Biochemist: The target is a Candidatus Woesearchaeota protein, annotated as containing a condensin complex subunit 1 C-terminal domain: MSEIIQKLKGKDRRSLGRSDEVVHDVLNNPSLFPEVFEGMLHDDPIISMRCADALEKITKDHHEILQPYAHRLIEEASQIKQKEVQWHVAQMFSYLILDKEDKTAVKDILFGWIEKSGSNIVKVFSIQTLTEMAAHDSELKKKVVSKLNQFLESKIPSLENRAKKLIKKLNE

The starting binder has 69 residues: SRIEEEIREAIRDFLSRLAFLLRFYARAFAEARESGEDREIEEALEPLLSSLSALFERFLQRIREILEQ

Where do they meet?

Structural biologist: The binder lays two helices on a mostly helical site. Its first helix faces the target's Leu27 to Ser31, along with His62, Glu64 and Ile65. Its second runs past the target's His63, Glu64, Gln67, Pro68, Tyr95 and Ile97. All structures and binding effects here are computed, with nothing measured.

Biochemist: I'll compare each mutant with the incumbent, the best design so far. Take binder Ala32 to Leu, in the first helix, where alanine has no steady target contact. I only have budget for better binders. Does it qualify?

Structural biologist: It qualifies; predicted binding goes up, and this becomes the incumbent. Leucine makes no steady contact either, though binder Ala28 now rests against the target's Pro30. The larger side chain may help seat the helix, but the contacts don't settle that.

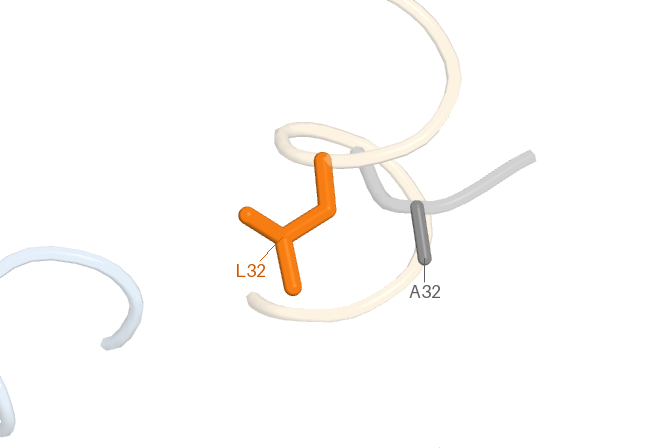
Binder Ala32 to Leu, with the old side chain gray and the new one orange; target residues, blue in these close-ups, are too distant to appear here. Each close-up shows one of several predicted models, with close polar atoms joined by dashes; the discussion ignores those that don't recur across predictions.

Biochemist: Binder Arg27, in the same helix, now lies against the target's Pro30. What is the impact of Arg27 to Lys?

Structural biologist: Predicted binding strength increases, so Lys27 stays. It keeps the Pro30 contact, and binder Ala28 now reaches the target's Ser31 too. Lysine retains the positive charge with a smaller tip, which may let the helix settle better.

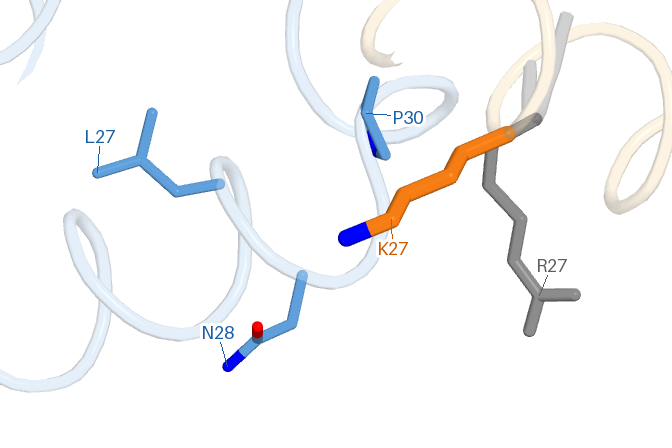
Binder Arg27 to Lys, beside target Leu27, Asn28 and Pro30.

Biochemist: Now binder Ala28 to Met together with Leu55 to Ala. Ala28 touches the target's Pro30 and Ser31, while Leu55, in the second helix, touches its Glu64. Tighter or looser?

Structural biologist: Tighter, by prediction, and both mutations join the incumbent. Each new residue keeps its predecessor's partners. Binder Arg17 trades a hydrogen bond to the target's Asp61 backbone for a salt bridge with Glu64. Binder Phe24 gains the target's Phe33, and binder Glu31 a hydrogen bond to its Asn29. Methionine may cover the proline ring better, or alanine may make room for Glu64; I can't separate their contributions.

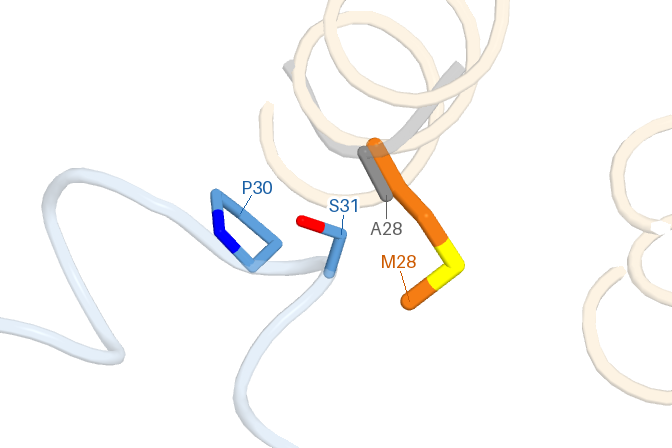
Binder Ala28 to Met, against target Pro30 and Ser31.

Biochemist: Binder Ser51, in the second helix, sits against the target's Glu64 and hydrogen-bonds to its backbone. Would Ser51 to Ala be a step backward?

Structural biologist: No, in the model it's more like standing still, so the incumbent keeps serine. Alanine still touches Glu64 without the hydrogen bond, and binder Phe24 loses the target's Phe33. Neither contact looks essential. Alanine's liking for helices may offset the loss.

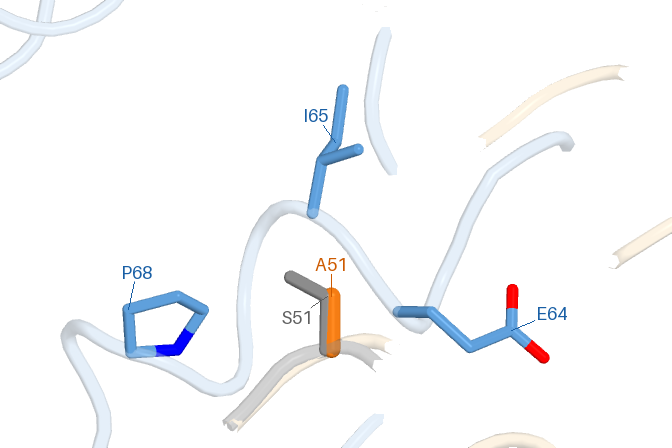
Binder Ser51 to Ala, near target Glu64, Ile65 and Pro68.

Biochemist: Further along, binder Arg58 lies against the target's His63 and Ile97, forms a salt bridge with Glu64 and hydrogen-bonds to the Tyr95 backbone. Does Arg58 to Ala earn a place in my budget?

Structural biologist: It doesn't; computed binding goes down. Alanine only grazes Ile97, and binder Glu31 loses its bond to the target's Asn29. Arginine probably suits this spot because its long stem packs while its charged tip serves both an acid and a backbone carbonyl. A methyl group offers little of that.

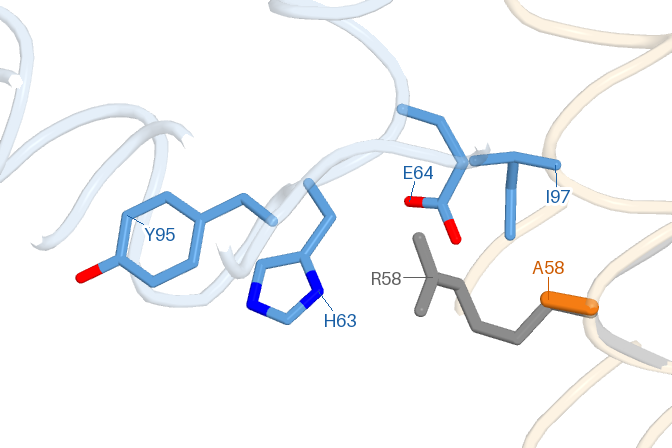
Binder Arg58 to Ala, with target His63, Glu64, Tyr95 and Ile97.

Biochemist: Binder Ile41, in the second helix, has no lasting contact with the target. How does Ile41 to Val affect binding?

Structural biologist: Predicted strength is essentially unaffected, and Ile41 stays. Valine doesn't engage the target either. Both are branched and hydrophobic, so the binder presumably absorbs the small change in size.

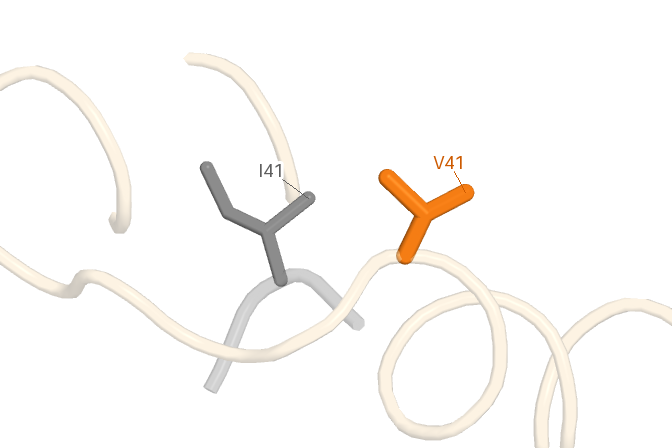
Binder Ile41 to Val, with the old binder laid onto the new pose and no target residue close enough to draw.

Biochemist: Nearby binder Glu43 also lacks a steady target partner. Tighter or looser after Glu43 to Arg?

Structural biologist: Neither, really, in the prediction, so it isn't adopted. Arginine finds no partner, which probably explains why reversing the charge matters so little. The bond from binder Glu31 to the target's Asn29 disappears at no evident cost.

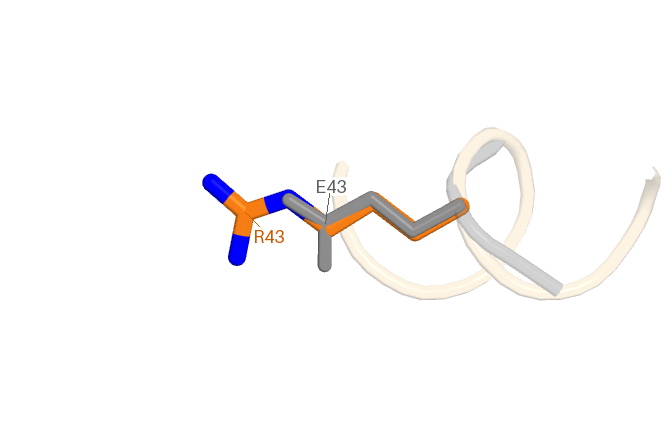
Binder Glu43 to Arg, with no target residue near enough to show.

Biochemist: Consider binder Glu31 to Asp with Pro47 to Asp. Glu31 nestles against the target's Asn29 and Ser31, hydrogen-bonding to both, including the Ser31 backbone. Pro47, in the second helix, rests on the target's Pro68. A step backward?

Structural biologist: Yes, predicted binding worsens greatly, and the incumbent stands. The pose shifts, leaving Asp31 without a steady contact and Asp47 just brushing the target's Ile121. Binder Arg17 loses its salt bridge, while binder Phe20 and Phe24 lose the target's Leu27 and Phe33, respectively. Aspartate may be too short to replace Glu31, but either mutation could contribute.

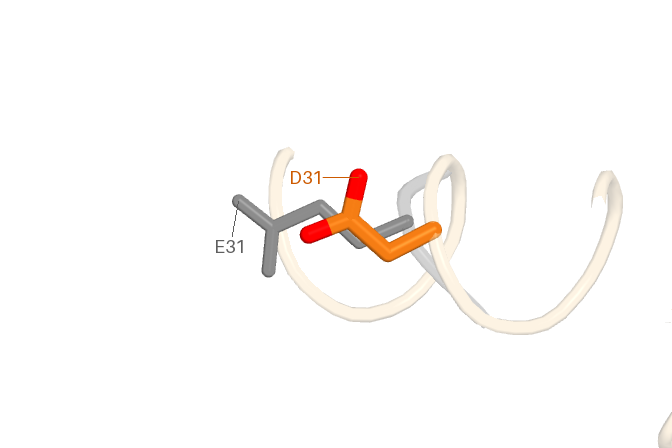
Binder Glu31 to Asp, with the old binder laid onto the new pose and no target residue within drawing range.

Biochemist: What about binder Phe20 to Asn with Glu65 to Asp? Phe20, in the first helix, presses against the target's Leu27 and His62. Glu65, in the second, hydrogen-bonds to its His136. Worth my budget?

Structural biologist: No, expected binding falls sharply, and the pair is dropped. The model can't place this binder reliably, so I can't describe new contacts. I suspect that small, polar asparagine fails to cover what the aromatic ring covers, though this pair alone can't show that.

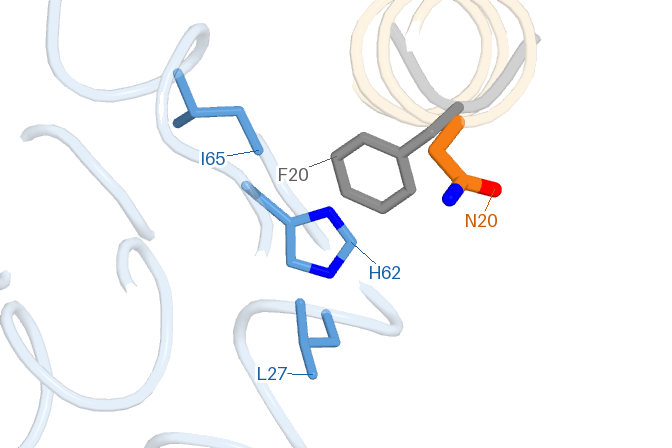
Binder Phe20 to Asn, with target Leu27, His62 and Ile65.

Biochemist: Binder Pro47 and Ser50 both touch the target's Pro68. What is the impact of Pro47 to Asp with Ser50 to Thr?

Structural biologist: Modelled binding strength is about unchanged, so neither is kept. Both still touch Pro68, and threonine also reaches the target's Gln67, while binder Glu31 loses its bond to Asn29. Asp47 is tolerable in this company, which casts more suspicion on Asp31 in the earlier pair, although Thr50 could be compensating.

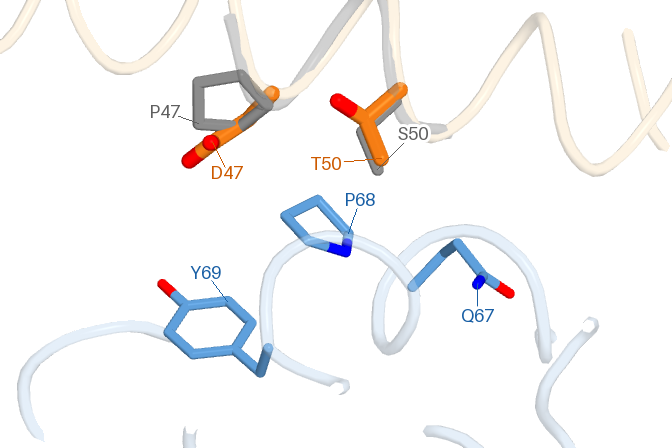
Binder Ser50 to Thr and Pro47 to Asp, beside target Gln67, Pro68 and Tyr69.

Biochemist: Take binder Glu65 to Asp alone, shortening the residue that hydrogen-bonds to the target's His136. Tighter or looser?

Structural biologist: Neither, as computed, and Glu65 remains. Aspartate makes the same bond, so either acid seems to reach. That points to Phe20 to Asn as the likely source of trouble when the two are combined.

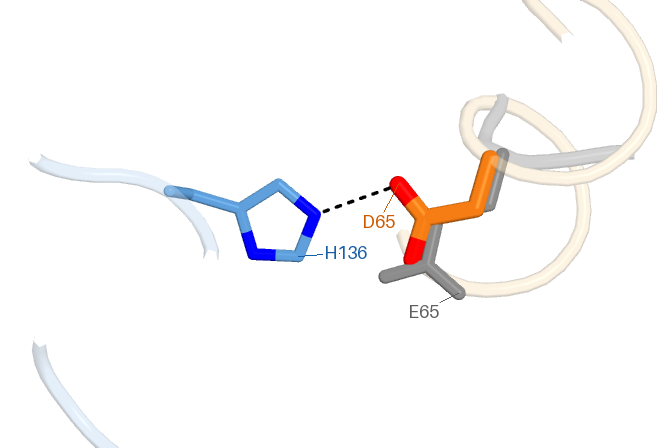
Binder Glu65 to Asp, next to target His136.

Biochemist: Now binder Arg33 to Ala with Pro47 to Asp. Arg33, in the first helix, has no steady target contact, and Pro47 has the target's Pro68. Is that a step backward?

Structural biologist: Yes, a large one in the prediction, so both are left out. Ala33 has no steady partner and Asp47 still touches Pro68, but binder Glu31 loses the target's Asn29 altogether, along with its bond to the Ser31 backbone. Arg33 might support the binder's own structure, or Asp47 might need Thr50 beside it. The contacts don't tell us which.

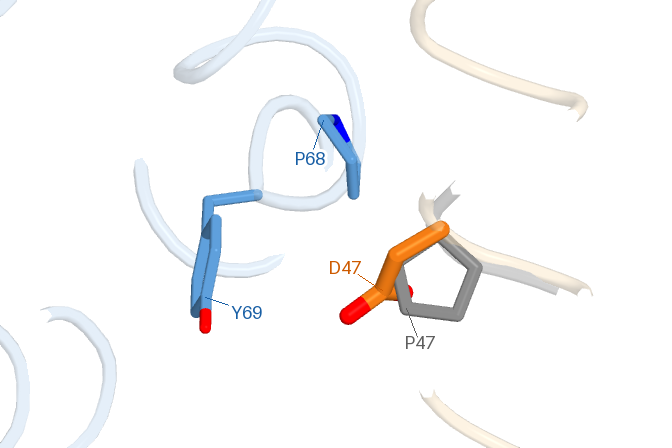
Binder Pro47 to Asp, near target Pro68 and Tyr69.

Biochemist: In the first helix, binder Phe20 covers the target's Leu27 and His62, and Phe24 covers its Pro30, Phe33 and Ile65. Does Phe20 to His with Phe24 to Leu qualify for the budget?

Structural biologist: It doesn't; predicted binding drops steeply, with no trustworthy pose, and both phenylalanines stay. Histidine is more polar and leucine smaller, so together they probably fill this largely hydrophobic patch poorly. I can't apportion the loss.

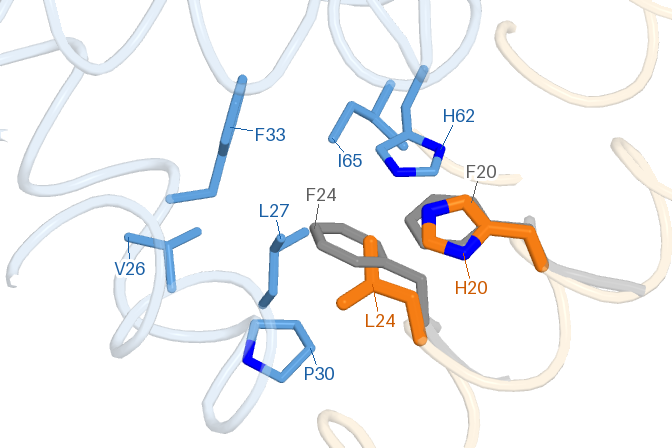
Binder Phe24 to Leu and Phe20 to His, laid onto the earlier design's pose, with target Val26, Leu27, Pro30, Phe33, His62 and Ile65.

Biochemist: What does binder Pro47 to Ile do on its own, where proline meets the target's Pro68?

Structural biologist: Predicted binding strength decreases, so proline stays. Isoleucine keeps that contact, and binder Phe20 gains the target's Ile65. However, binder Phe24 loses Phe33, and binder Glu31 loses its bonds to Asn29 and the Ser31 backbone. Proline's compact, rigid ring may help position the helices, so merely touching Pro68 isn't enough.

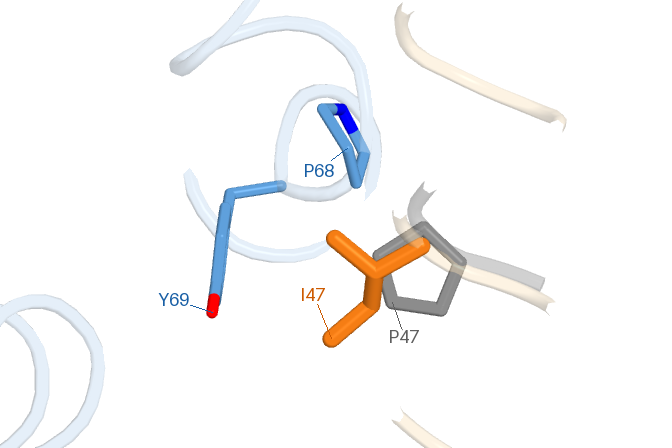
Binder Pro47 to Ile, beside target Pro68 and Tyr69.

Biochemist: And binder Glu31 to Ala, at the residue that hydrogen-bonds to the target's Asn29 and Ser31? Tighter or looser?

Structural biologist: Much looser, the model predicts, and Glu31 is retained. Alanine hardly reaches either residue and has no side-chain acceptor. Together with the Asp31 mutant, this suggests that both length and hydrogen bonding matter. Since the Asn29 bond vanishes in some neutral mutants, Ser31 is probably the more important partner.

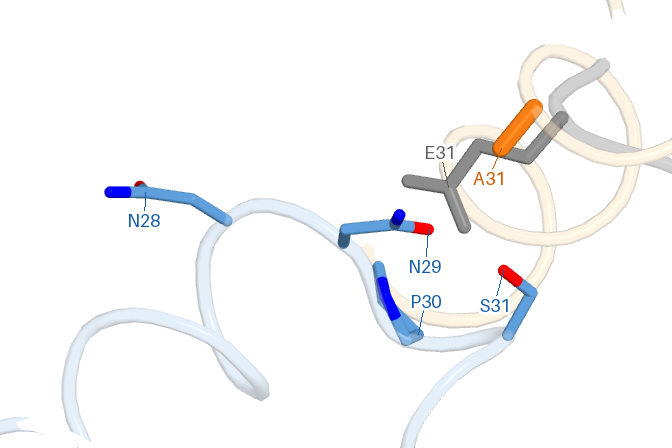
Binder Glu31 to Ala, with target Asn28, Asn29, Pro30 and Ser31.

Biochemist: Which design comes out best overall?

Structural biologist: The one carrying Arg27 to Lys, Ala28 to Met, Ala32 to Leu and Leu55 to Ala. It is predicted to bind far better than the start, with a confidently modelled interface in which Leu32 now touches the target's Ser31. Its sequence is: SRIEEEIREAIRDFLSRLAFLLRFYAKMFAELRESGEDREIEEALEPLLSSLSAAFERFLQRIREILEQ

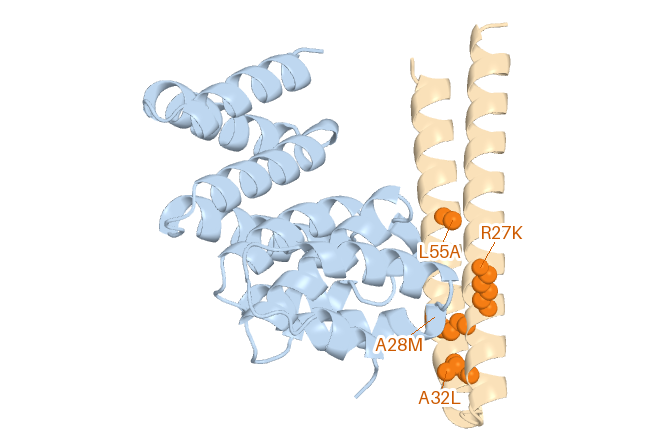
The final complex, with the target pale blue, the binder pale orange and the side chains that differ from the start as orange spheres.

Biochemist: So what does this target want from a binder?

Structural biologist: The predictions favor large hydrophobic rings at binder positions 20 and 24, over the target's Leu27, Pro30, Phe33, His62 and Ile65. They favor glutamate at 31, reaching the target's Ser31, and arginine at 58, spanning its Glu64, Tyr95 and Ile97. Binder Arg17 also pairs with Glu64, though no mutant tests it. Around those anchors they favor Lys27, Leu32, Pro47 and the combination of Met28 with Ala55.

The binder tolerates valine at 41, arginine at 43, alanine at 51 and aspartate at 65, with no predicted gain. The predictions argue against shortening Glu31 or Arg58, putting smaller or more polar residues in the phenylalanine pair, placing isoleucine at 47, and combining Ala33 with Asp47.